# Fitting a minibinder to an aromatic, basic surface

A surface that mixes aromatic rings, positive charges and exposed backbone poses a difficult chemical problem. A binder has to cover the rings without crowding like charges or stranding polar groups that would otherwise hydrogen-bond to water. The IS630 transposase-related protein from Stenoxybacter acetivorans presented such a site, spread over helices, loops and a short strand.

Target sequence: MTYPAHFRQLALDKIAAGGKVKQIAAELRVSVSIIYFWKSEASSKEYKPFFRKIDPELLRQDVEQYPDDYQAERAARFGCTQGAMGKALDRLKLSRKRTLEKP

Starting minibinder, 84 residues: SNLFRAQRRLPDGRTHRAVAEVDDDGEVQFGLFLTSKNGELLDPASEIVPRSRNSAILTFSDGESFLASFDRRNRVLFVYELPQ

A model of the two together, with the target as the first chain:
Amino acid sequence: MTYPAHFRQLALDKIAAGGKVKQIAAELRVSVSIIYFWKSEASSKEYKPFFRKIDPELLRQDVEQYPDDYQAERAARFGCTQGAMGKALDRLKLSRKRTLEKP
Amino acid sequence: SNLFRAQRRLPDGRTHRAVAEVDDDGEVQFGLFLTSKNGELLDPASEIVPRSRNSAILTFSDGESFLASFDRRNRVLFVYELPQ
Repeated sequence: MTYPAHFRQLALDKIAAGGKVKQIAAELRVSVSIIYFWKSEASSKEYKPFFRKIDPELLRQDVEQYPDDYQAERAARFGCTQGAMGKALDRLKLSRKRTLEKP
Repeated sequence: SNLFRAQRRLPDGRTHRAVAEVDDDGEVQFGLFLTSKNGELLDPASEIVPRSRNSAILTFSDGESFLASFDRRNRVLFVYELPQ
């Protein structure tokens, strides 16, 4: 996609003037995503890694529905690596474990 | 800071970059874009469909989709690649 060369600076000027990103995107007829691209270019802050966060409620339901599945089968169902699934299950078990370990 | 960022590098050197920003009304705005290894914009995800107050599905022009979820309590942006 190509945009007029002055749109970036215009968007940044509007942001500096207190304009809202959603409104600026509508005014310039561009996606919110490109406004955030330009805003991020103007910042030196580093991006953190993507966390492939598995929704804990969906994971809880999956464990209830398929309690005996291997981790690899569950990971395939969620479209993630086995390592990511293992960490998600550990987080789910720690939440439940905190409640259950009391006795 | 009300701006939260996440990225993932692809094997070919391109990068997905995601942003969440909490606006003055407390609403969360999401953005997602693909950049070259040199940081040049290749594709902004223009289709953004809210899923909840704190999440949205963002889709690239090729149909690849991501769930972006903002954890307000821990102030962390999570991004999940959705199956095609």

All structures and binding outcomes described here came from computational prediction, and none was measured. Each round introduced one or two mutations into the reference, meaning the best design so far, and was judged against it. Mutations always refer to the binder.

## The strand pairing and the target loop

At the start, the backbone of the binder's first strand paired with target K48 and F50, and that of its eighth strand with target F51. The binder's third strand covered target Y36 and F37 on a neighbouring helix.

Round 1 introduced F78R, which was predicted to be strongly beneficial and became part of the reference. On the eighth strand, both phenylalanine and arginine lay against target F51, as arginine's long stem and flat end can also cover a ring. The binder shifted: its R5 gained contact with target S40 and a hydrogen bond to the target S43 backbone, while its D25 lost a salt bridge to target K20. The benefit may have come from this repositioning, since the local partner was unchanged.

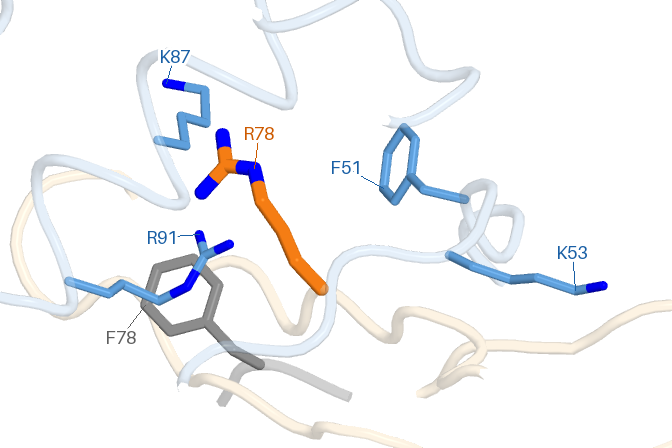
F78R is shown with the old side chain in gray, the new one in orange, and target F51, K53, K87 and R91 in blue. Only one of the repeated predictions is pictured each time, with dashes for its possible hydrogen bonds; the description keeps to bonds found in a majority of the models.

In round 2, R5H was predicted to be strongly deleterious. From the first strand, arginine had hydrogen-bonded to the backbone of target S40, S43 and K45, and also to target Y47. Histidine still touched this region and kept the main-chain pairing with target K48, but lost the other hydrogen bonds. Its short ring probably could not replace arginine's reach and spread of donors.

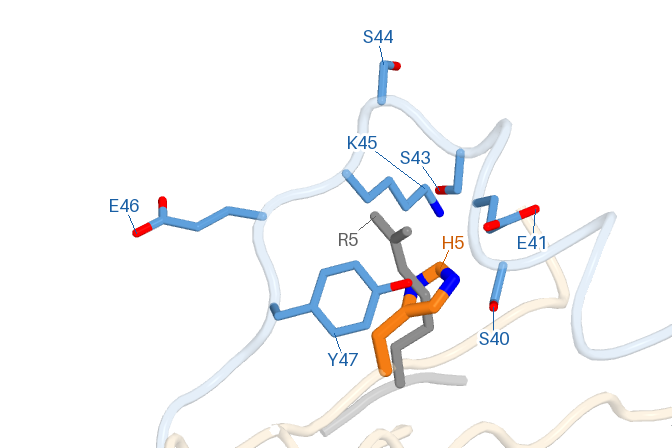
R5H is shown beside target S40, S43, K45 and Y47.

The prediction for R51A, in round 3, was deleterious. Neither arginine nor alanine at this fifth-strand position made a lasting contact with the target, so the contacts did not explain the result.

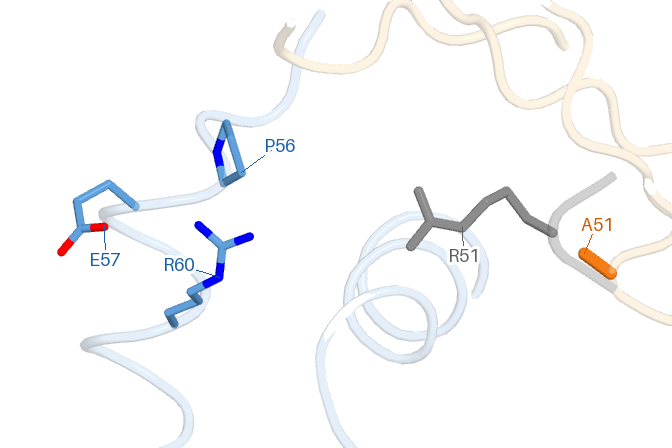
R51A is shown with target P56, E57 and R60.

Round 4 tested H16L, a mutation predicted to be highly deleterious. Histidine on the second strand had rested against target F50, whereas leucine met target F51. The binder moved, and its R5 lost the S40 contact and S43 hydrogen bond acquired in round 1. Leucine generally suits aromatic neighbours, but here it may have disturbed the fit at the target loop.

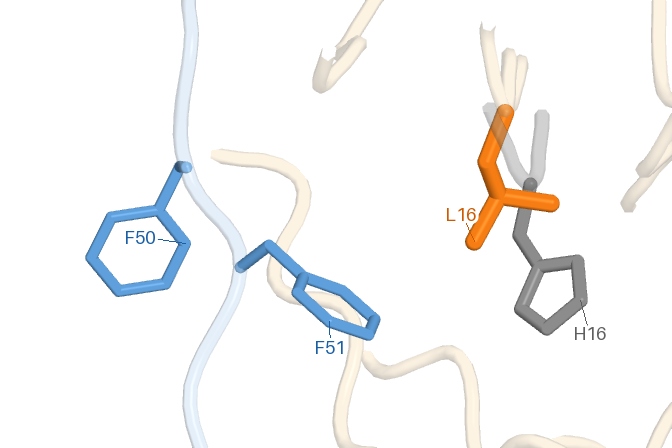
H16L is shown next to target F50 and F51.

R5V followed in round 5 and was predicted to be strongly deleterious. Valine retained contact with target Y47 and the main-chain bond to target K48, but its side chain had no donors to offer the loop. As the binder shifted, its R17 gained a hydrogen bond to target S40, apparently too little to compensate.

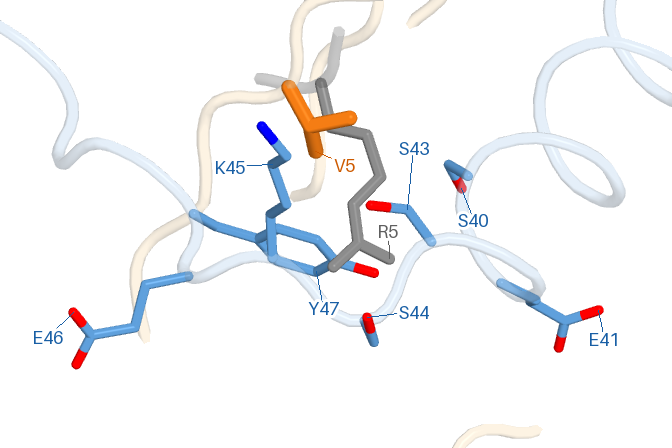
R5V is shown with the target segment from S40 to Y47.

## The helix face and the edges of the interface

Round 6 combined G31N and T35V, and the pair was predicted to be deleterious. Both lay on the third strand. Asparagine reached target Y36, where glycine had made no stable contact, and valine covered target F37 as threonine had. The binder settled differently, and its R5 again lost the hydrogen bond to the target S43 backbone. That loss may have outweighed the added contact, although neither mutation could be blamed individually.

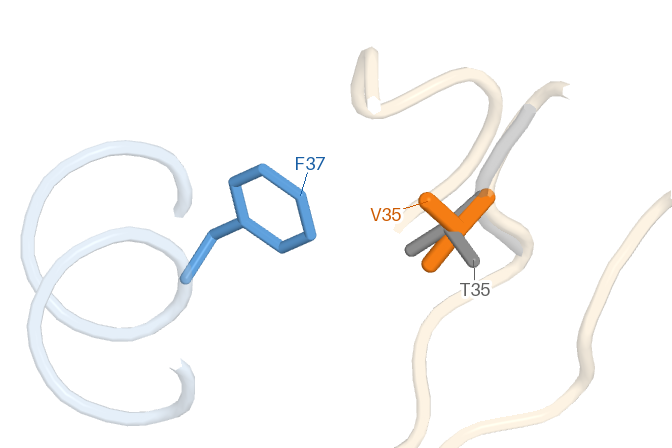
T35V is shown beside target F37, with the old binder superimposed on the new pose.

In round 7, R8M with L67F gave a strongly deleterious prediction. Methionine on the first strand kept arginine's contact with target F50 and added target R52, while position 67 on the binder's seventh strand had no persistent partner before or after. Binder R5 lost hydrogen bonds to the backbone of target S40 and S43 as the complex shifted, a plausible cost of the pair.

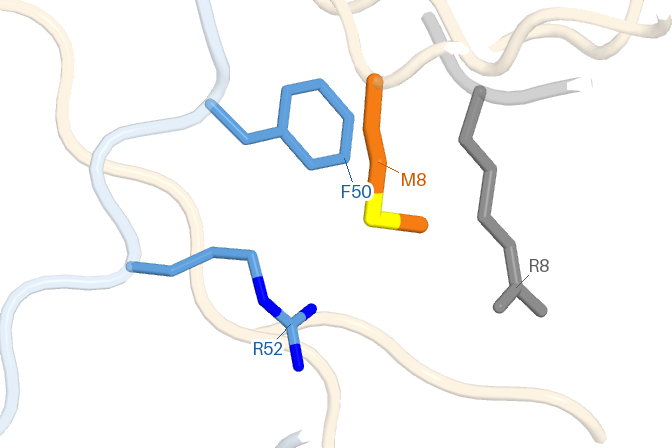
R8M is shown with target F50 and R52.

E40L, the mutation in round 8, was predicted to be deleterious. Neither side chain at this binder loop position consistently touched the target. The binder nevertheless moved, separating its V19 from target S40 and its F33 from target Y36. Any effect was presumably indirect.

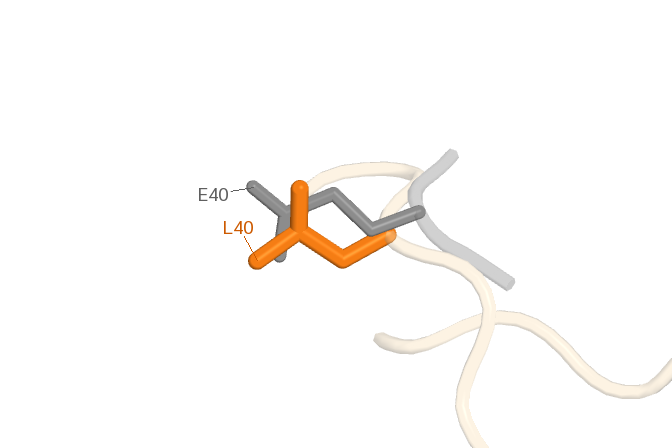
E40L is shown with the old binder superimposed on the new pose and no target residue near enough to draw.

Round 9 brought F4V, also predicted to be deleterious. Phenylalanine on the first strand had only grazed target K45, and valine found no steady partner. In the shifted complex, binder Y80 left target F51 for target K53 and D55. The large ring may have supported the binder's own structure, but its faint target contact explained little.

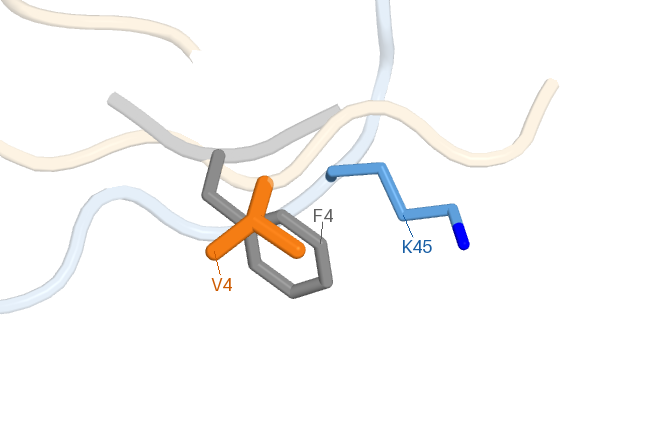
F4V is shown near target K45.

For R17Y in round 10, the predicted effect was severely deleterious. Arginine on the second strand had lain against target Y47. The tyrosine variant could not be placed reliably on the target, leaving it unclear whether the lost charge or the rigid ring was responsible.

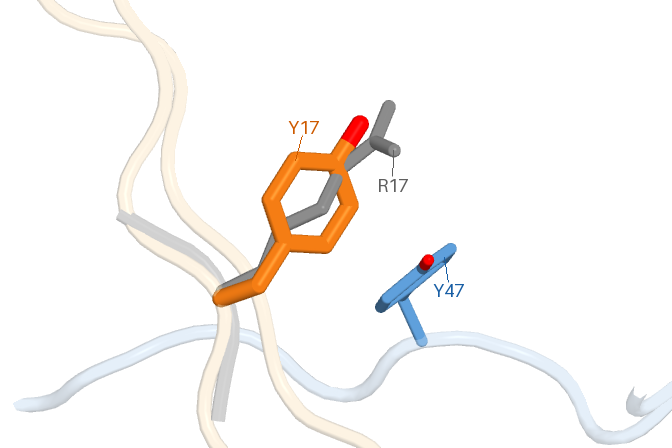
R17Y is shown beside target Y47, with the variant overlaid on the earlier design's pose.

## The adjacent phenylalanines and the distal helix

Round 11 paired Q7R with L67F, a combination predicted to be strongly beneficial, and both joined F78R in the reference. Arginine on the first strand preserved glutamine's contact with target Y47 and its backbone bond to target K48. Unlike leucine, the new phenylalanine reached target G83 and A84, small helix residues that leave room for a ring. Binder A6, R8 and H16 also switched from target F50 to F51.

The added packing offered an attractive explanation, but L67F had made no such contact in round 7, and Q7R was never tested alone. The credit therefore belonged to the pair.

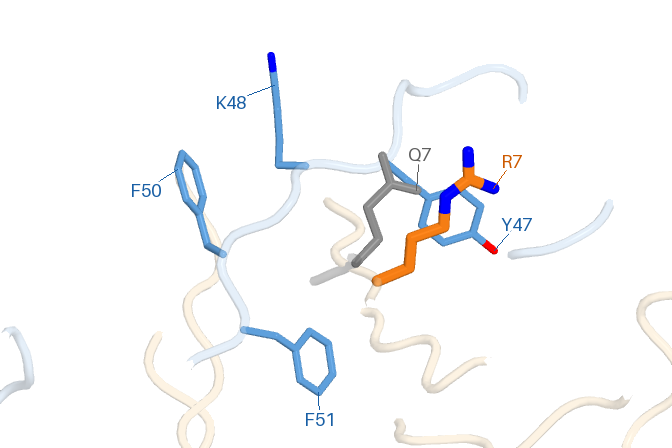
Q7R is shown with target Y47, K48, F50 and F51.

In round 12, F4V and Y80F together were predicted to be strongly deleterious. Binder F4 had only brushed target K45, but Y80 on the eighth strand had nestled among target R52, I54, C80, T81 and A84. No dependable arrangement emerged for the variant. Because F4V had been unfavourable in the previous reference, the result could not be assigned simply to the missing tyrosine hydroxyl.

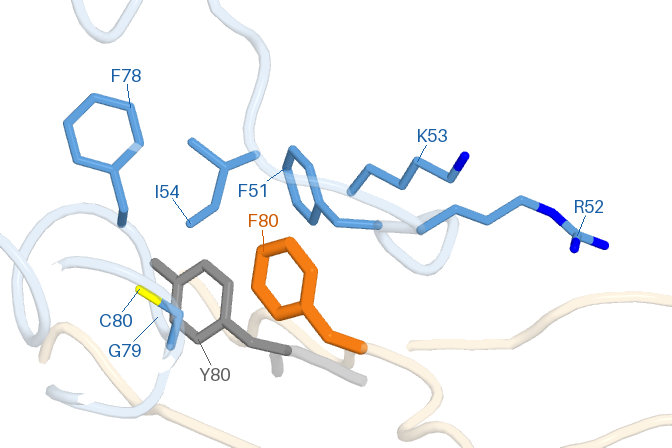
Y80F is shown among target F51, R52, K53, I54, G79 and C80.

A strongly deleterious effect was predicted for F66W in round 13. Phenylalanine on the seventh strand had contacted target F51, whereas tryptophan contacted target F50. Binder A6 and L32 lost F51 as well, suggesting that the larger ring disrupted the cluster of side chains around it.

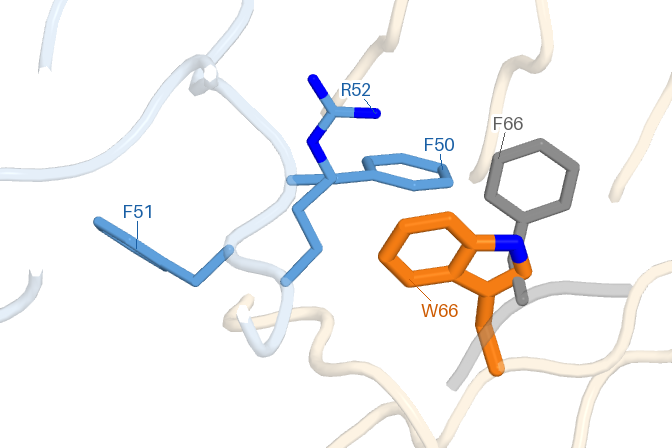
F66W is shown beside target F50, F51 and R52.

Round 14 joined P44S to Y80F and was predicted to be highly deleterious. On the fourth strand, serine traded proline's packing against target M1 and I34 for a hydrogen bond to target S33. Binder F80 kept target C80, T81 and A84 but exchanged R52 and I54 for F51, from which binder A6, R8 and H16 withdrew. Lost nonpolar cover or the rearrangement around that ring could each have contributed.

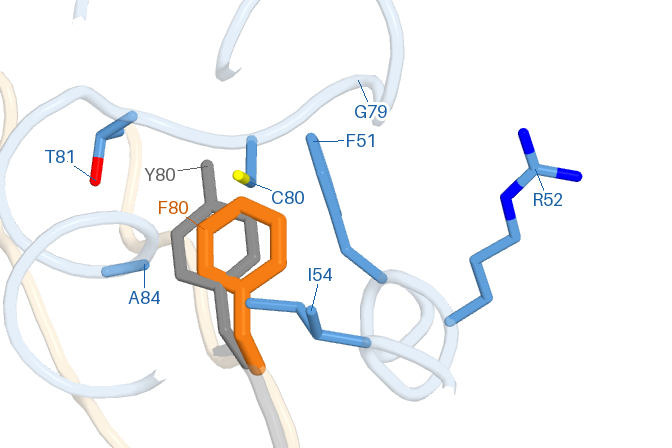
Y80F is shown with target F51, R52, I54, C80, T81 and A84.

## The junction of helix and loop

R5V and R8M, combined in round 15, were predicted to be strongly deleterious. Valine again gave up arginine's side-chain hydrogen bonds, and methionine lay on target F50 instead of F51. Binder R17 also lost its salt bridge to target E41. Round 5 suggested that R5V could account for much of the damage, leaving the role of R8M unresolved.

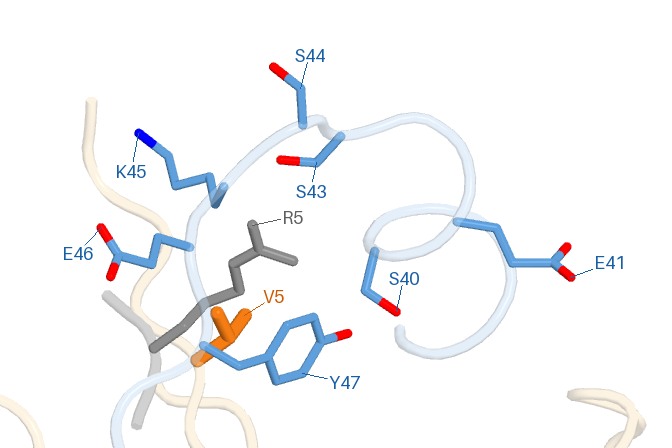
R5V is shown near target S40, E41, S43, K45 and Y47.

Round 16 tested R5W, and this too was predicted to be strongly deleterious. Tryptophan pressed against target Y36, S40 and Y47 and kept the backbone pairing with target K48, yet reproduced none of arginine's side-chain hydrogen bonds. Histidine, valine and tryptophan differed widely in size but shared this loss, which suggested that packing could not substitute for polar bonding here.

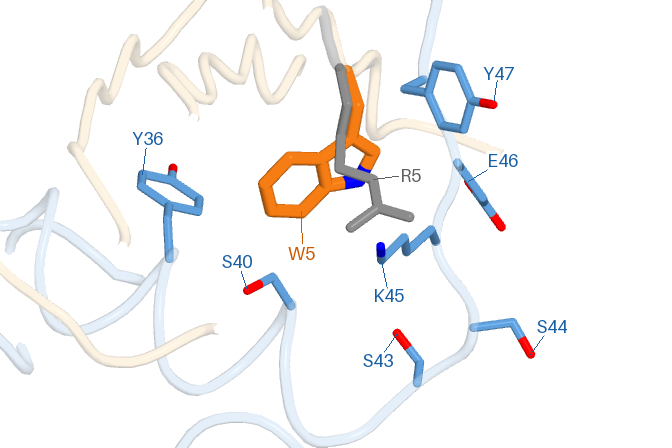
R5W is shown alongside target S40, S43, K45 and Y47.

In round 17, the prediction for R5V with Y80F was severely deleterious. Valine merely skimmed target S40, K45 and E46, and binder positions 5 and 7 both lost their backbone pairing with target K48. Binder F80 retained all of tyrosine's partners and added target F50. The contacts pointed to a loosened first strand, although the round did not separate the mutations.

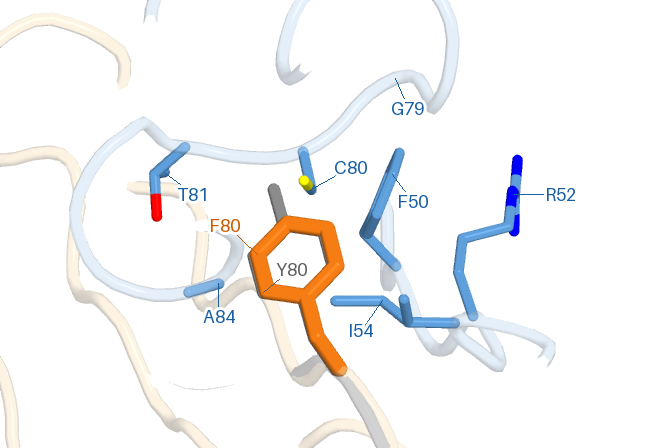
Y80F is shown with target F50, R52, I54, C80, T81 and A84.

## The whole interface

The best design was the reference from round 11, carrying Q7R, L67F and F78R. Together these mutations were predicted to be strongly beneficial relative to the start.

Final sequence: SNLFRARRRLPDGRTHRAVAEVDDDGEVQFGLFLTSKNGELLDPASEIVPRSRNSAILTFSDGESFFASFDRRNRVLRVYELPQ

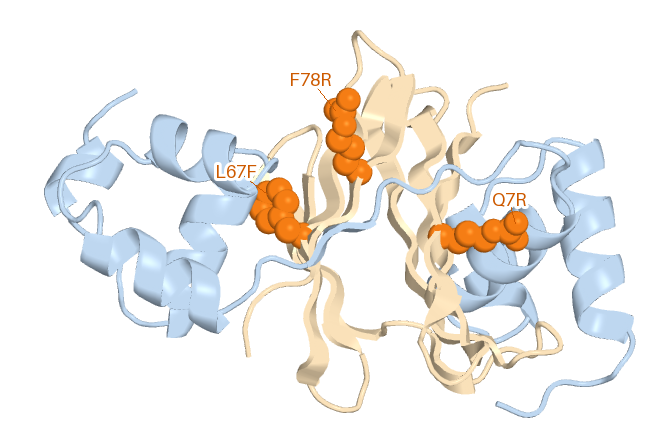
The final complex is shown with the target in pale blue, the binder in pale orange, and the side chains changed by Q7R, L67F and F78R as orange spheres.

The predictions favoured a binder that satisfied the target's exposed backbone. In the confidently modelled final interface, binder R5 and R7 paired with target K48, while binder V79 and E81 paired along target F50, R52 and I54. The clearest side-chain preference was for arginine at binder position 5, whose donors reached the backbone of target S40, S43 and K45. Arginine was also preferred to tyrosine at binder position 17, beside target E41 and Y47, and to phenylalanine at position 78, finally beside target F50.

Around these polar anchors, the predictions favoured closely fitted packing. Binder H16 and F66 helped enclose target F51, binder F33 covered target Y36 and F37, and binder Y80 bridged the target's strand and distal helix. Binder F67, favoured in company with R7, covered target G83 and A84.

The changes to avoid, according to the predictions, were replacing binder R5, putting leucine at position 16 and enlarging F66 to tryptophan. Every pair containing Y80F was also disfavoured, although that mutation was never isolated. Even binder F4, E40 and R51 resisted the substitutions tried, so having little target contact did not make a position free to change.